Researcher: How does a nanobody grip a surface that offers both greasy helix side chains and a strand's polar backbone? That is the problem at this site on FabG, the bacterial 3-oxoacyl-[acyl-carrier-protein] reductase.

The target sequence is: MVLDVNLKGVFNLTRHVGPYMQAQGSGSVINISSVVGVFGNIGQANYAATKAGLIGLTKTWAKEFSMKGGNVRVNAIAPGYTMTDILKTVPQEMLDKFAAMTMLGRLGQPHEIASAALFLASDESGYITGQVLQVDGGMRL

The starting nanobody is: QVQLVESGGGLVQAGGSLRLSCAASGFTFGILAMAWYRQAPGKEREWVAAIIVENGRTKYADSVKGRFTISRDNAKNTVYLQMNSLKPEDTAVYYCYVISEGSYWGQGTQVTVSA

Modeller: Helix side chains generally call for a matching shape, and exposed backbone for hydrogen-bond partners. All structures and outcomes here are computed predictions, with no binding measured. Numbering runs sequentially along each chain, not by an antibody scheme.

Researcher: Mutations are always in the nanobody, each trial building on the running best. What does Y97K do? This CDR3 tyrosine grazes target S28, I30 and A121.

Modeller: Predicted affinity decreases, and no reliable pose emerges. Lysine may bring an unpaired charge to a spot better filled by a ring.

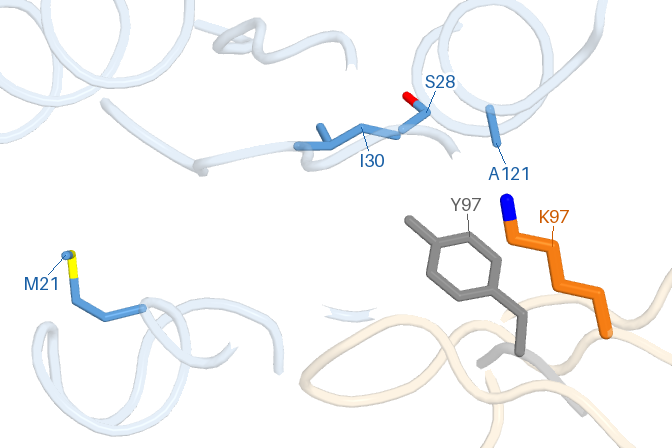
Y97K near target S28, I30 and A121, with the old side chain gray, the new one orange and target residues blue. Here and below, any dashes link polar atoms that lie close in one sampled model; only those that persist from model to model count as bonds in the text.

Researcher: And N55W, where the CDR2 asparagine only brushes target H111?

Modeller: It is predicted to be deleterious, leaving the placement uncertain. So faint a contact does little to explain why.

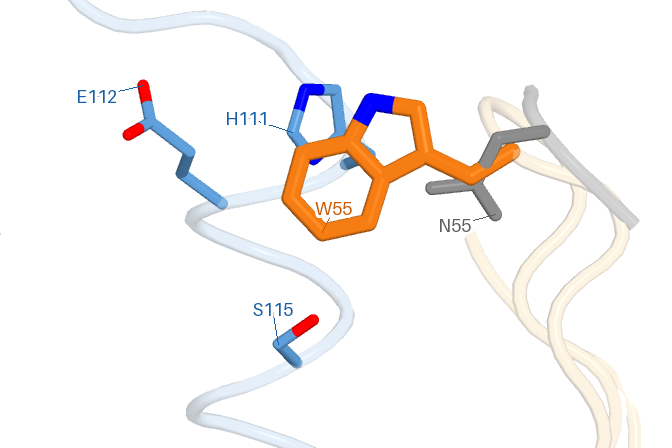
N55W, overlaid on the earlier pose, near target H111, E112 and S115.

Researcher: In CDR1, A33 rests against target L118. What about A33V?

Modeller: Predicted affinity increases, making this the running best. Valine meets target A114, and its extra methyl groups probably fill space along the helix.

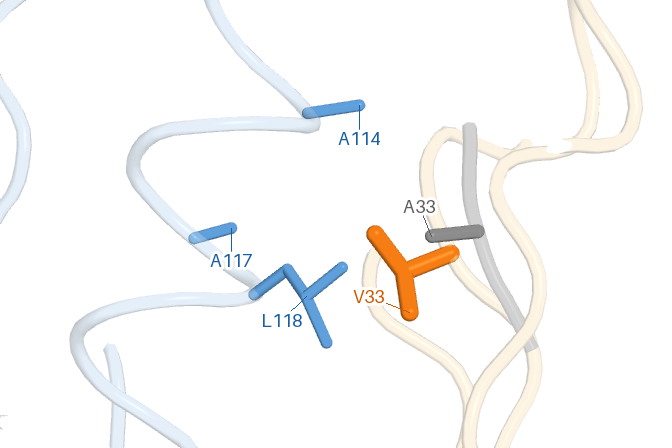
A33V with target A114, A117 and L118.

Researcher: How does R57Q/I99F fare? R57 in CDR2 hydrogen-bonds to target S115, and I99 in CDR3 lies against target I32 and A117.

Modeller: The pair is predicted to be strongly deleterious, with no dependable pose. Phenylalanine may crowd the site, but the effects cannot be separated.

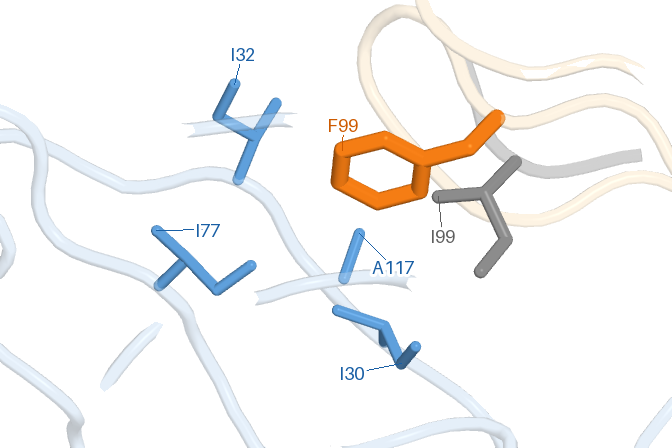
I99F with target I30, I32 and A117.

Researcher: S103 in CDR3 hydrogen-bonds to the backbone of target I30. What happens with S103I?

Modeller: Predicted affinity decreases sharply, and the binding mode becomes unclear. Isoleucine has no hydroxyl, so it plausibly leaves that backbone without a partner.

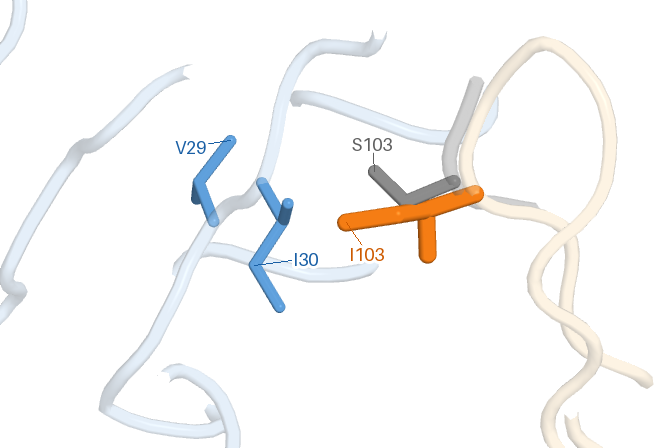
S103I beside target V29 and I30.

Researcher: What of Y97T, given the tyrosine's light contact with target S28, V29 and I30?

Modeller: This is predicted to be deleterious and yields no trustworthy pose. Since neither lysine nor threonine substitutes well, the ring may matter more than its contacts suggest.

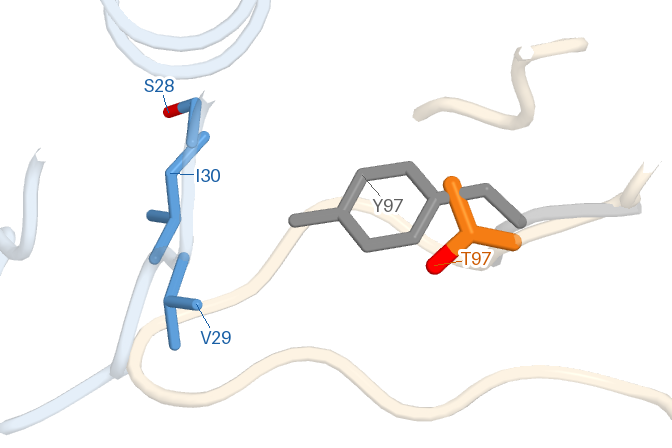
Y97T, overlaid on the earlier pose, near target S28, V29 and I30.

Researcher: And I99N, replacing the isoleucine that meets target I32 and A117?

Modeller: There is a large decrease in predicted affinity, and the nanobody finds no convincing position. An amide probably gives up water here and gains little from its nonpolar neighbours.

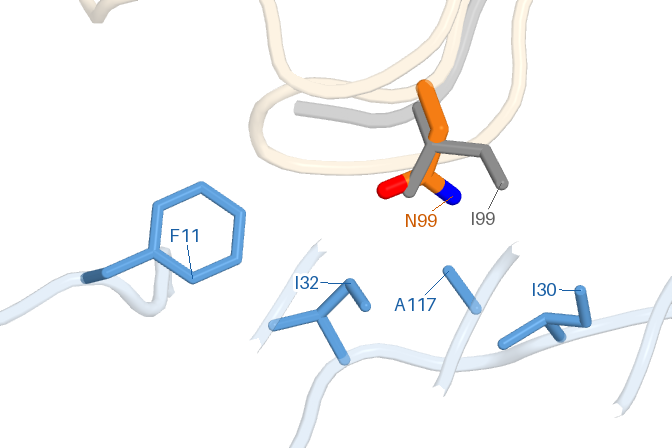
I99N among target I30, I32 and A117.

Researcher: Take L32I/S103Y. Nanobody L32, in CDR1, contacts target P110, I113 and A114, while S103 bonds to the target's I30 backbone.

Modeller: Together they are predicted to be highly deleterious, and the pose is unresolved. Tyrosine's hydroxyl sits much farther out than serine's, though the altered branching at nanobody position 32 could also contribute.

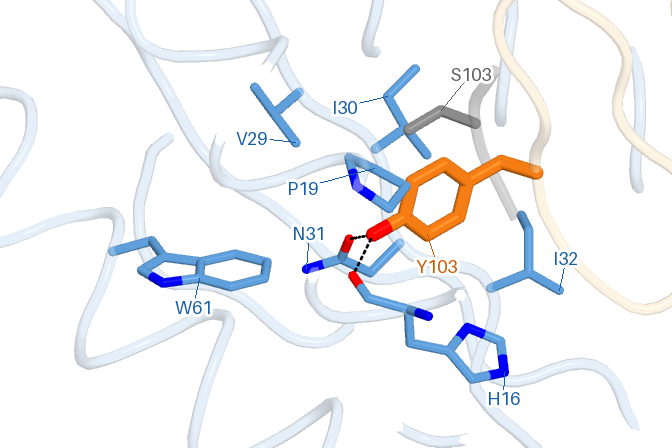
S103Y near target V29, I30 and N31.

Researcher: What does S103T do to that serine's bond with the target's I30 backbone?

Modeller: The mutation is predicted to be beneficial and joins the running best. Threonine keeps the bond and adds contact with target V29, presumably through its methyl group.

The surroundings shift too. Nanobody E101 forms a backbone-to-backbone hydrogen bond with target I32, and Y97 settles against target A121. Meanwhile, nanobody L32 leaves target P110 and I113, and I99 leaves target I32.

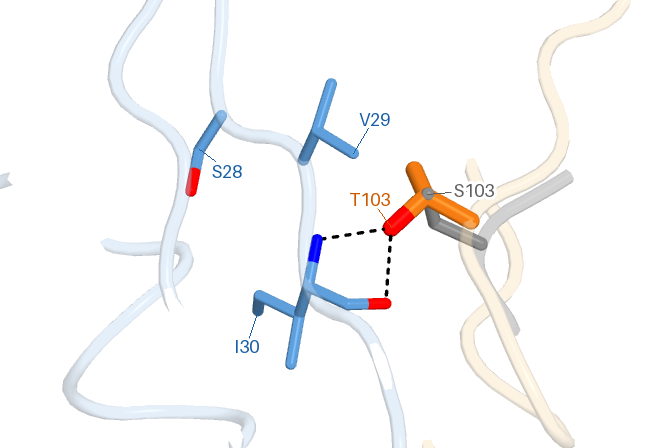
S103T alongside target S28, V29 and I30.

Researcher: With T103 touching target V29 and bonding to target I30, how does T103F do?

Modeller: Predicted affinity decreases steeply, with no credible pose. Phenylalanine lacks the hydroxyl and may be too bulky to lie against the strand.

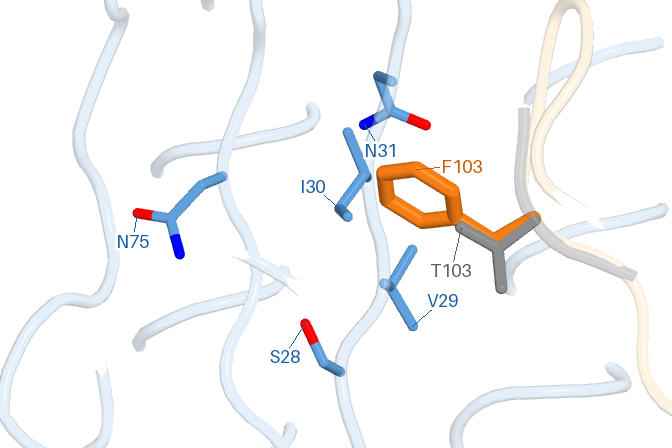
T103F, overlaid on the earlier pose, near target V29, I30 and N31.

Researcher: Consider I99V/G102M, both in CDR3. I99 now contacts target I30 and A117, and G102 skims target I30 and I32.

Modeller: The combination is predicted to be beneficial, and both mutations carry forward. V99 keeps contact with target I30, while M102 only grazes target L13, I30 and N31. Nanobody T103 gains a backbone-to-backbone hydrogen bond with target I30. The loop may sit better against the strand, but neither mutation can be credited alone.

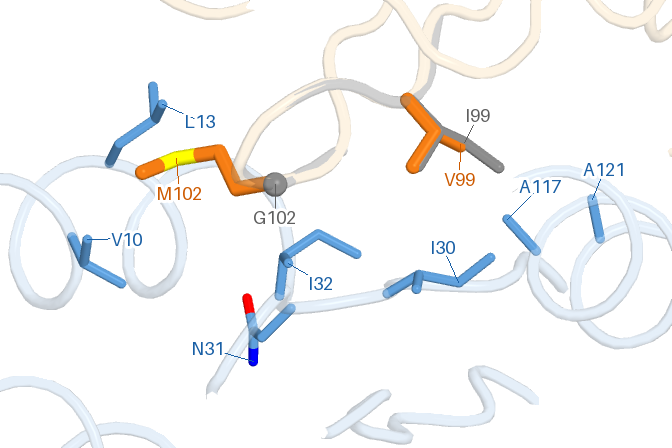
I99V/G102M with target L13, I30, N31 and A117.

Researcher: What about L32Y/K59I? Nanobody L32 touches target I32 and A114. K59 in CDR2 lies against target L118 and E124, forming a salt bridge with the latter.

Modeller: A large decrease in affinity is predicted. Y32 reaches target P110, I113 and A114, and I59 still touches target L118. However, the salt bridge disappears, as does the bond from R57 to target S115. Those polar losses may outweigh the new packing, although the tyrosine could itself be a poor fit.

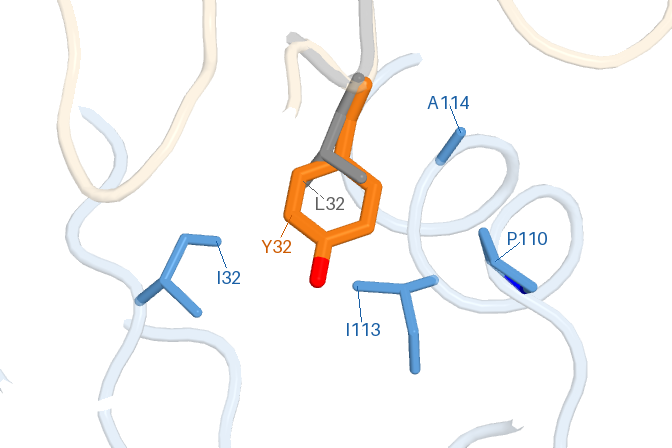
L32Y with target I32, P110, I113 and A114.

Researcher: And V33H/S100L? V33 now nestles against target A114, A117 and L118, and S100 in CDR3 brushes target I32.

Modeller: This trial is predicted to be strongly deleterious and gives no settled pose. Histidine may be too large and polar for that patch, but the leucine could equally be responsible.

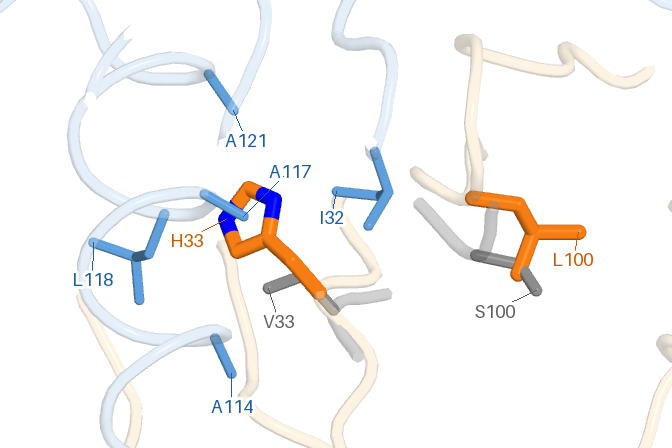
V33H/S100L, overlaid on the earlier pose, near target I32, A114, A117 and L118.

Researcher: How about E54L/T103Y? E54 in CDR2 contacts target P110 and H111 and bonds to the latter's backbone. T103 touches target V29 and bonds to target I30.

Modeller: Predicted affinity decreases greatly, and the complex is poorly defined. Both mutations could disrupt hydrogen bonds to the target's backbone. The result fits the pattern for large residues at nanobody position 103, so it says little about E54.

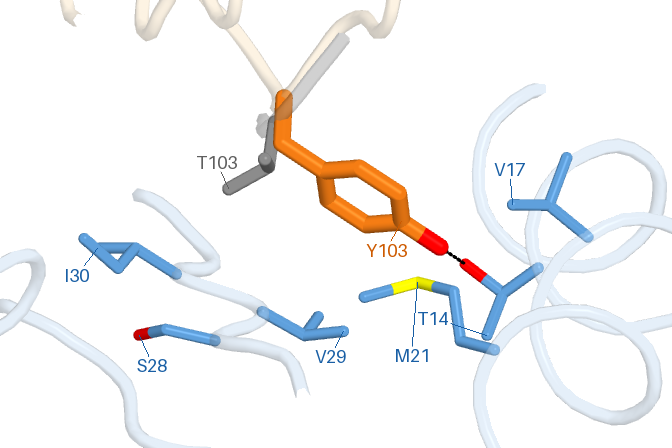
T103Y near target S28, V29 and I30.

Researcher: What does S100L do alone, given serine's faint contact with target I32?

Modeller: It is predicted to be severely deleterious. Leucine likewise only brushes target I32, so contacts do not explain the drop; loop shape might. This mutation could account for the V33H/S100L result, leaving the histidine's effect unknown.

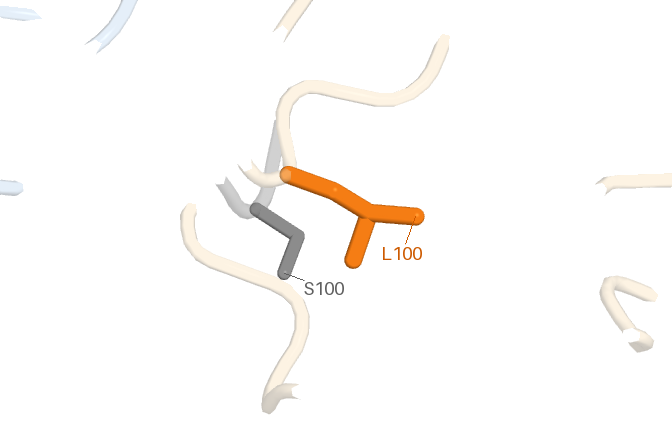
S100L, with no target residue close enough to be drawn.

Researcher: And R57T, at the arginine that hydrogen-bonds to target S115?

Modeller: That is predicted to be neutral, so the running best keeps its arginine. Threonine makes no steady contact, while nanobody E44 gains contact with target S26 and K59 with target S122. The bond seems dispensable or offset, which points tentatively to I99F in the R57Q/I99F result.

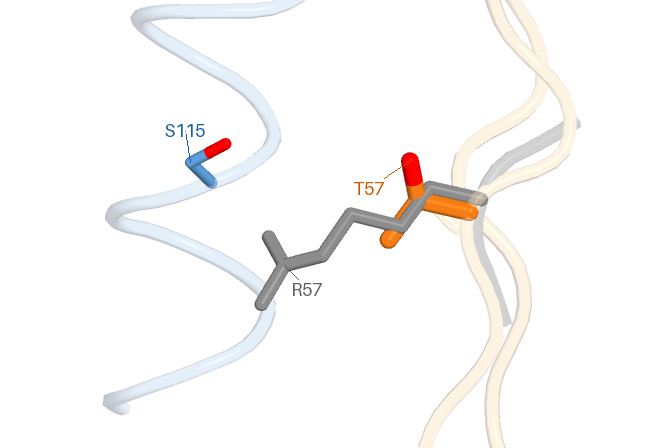
R57T near target S115.

Researcher: Which design is best overall?

Modeller: The one carrying A33V/I99V/G102M/S103T, with a confidently modelled interface and a large increase in predicted affinity over the start.

Its sequence is: QVQLVESGGGLVQAGGSLRLSCAASGFTFGILVMAWYRQAPGKEREWVAAIIVENGRTKYADSVKGRFTISRDNAKNTVYLQMNSLKPEDTAVYYCYVVSEMTYWGQGTQVTVSA

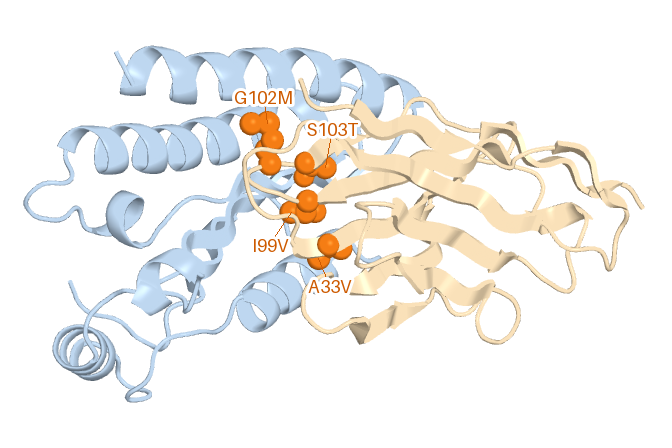
The whole final complex, with the target pale blue, the nanobody pale orange and the side chains that differ from the start as orange spheres.

Researcher: So what does this target want from a binder?

Modeller: The predictions favor CDR3 lying along the target strand, with E101 and T103 bonding to the backbone of target I32 and I30. Nanobody position 103 suits a small hydroxyl side chain, threonine above serine. They also favor compact nonpolar residues: V33 against target A114, A117 and L118, and V99 against target I30, though V99 is assessed only together with M102. Tyrosine is preferred at nanobody position 97, and serine over leucine at 100.

Around this core, nanobody L32 and I52 cover the helix, E54 bonds to target H111, and K59 pairs with target E124. Framework residues Y37, E44, R45, W47 and W105 extend the interface. None of these is tested alone.

On the nanobody, the predictions argue against isoleucine or aromatic rings at 103, a polar amide at 99, and added bulk at 55 or 100, where light contact is no promise of spare room.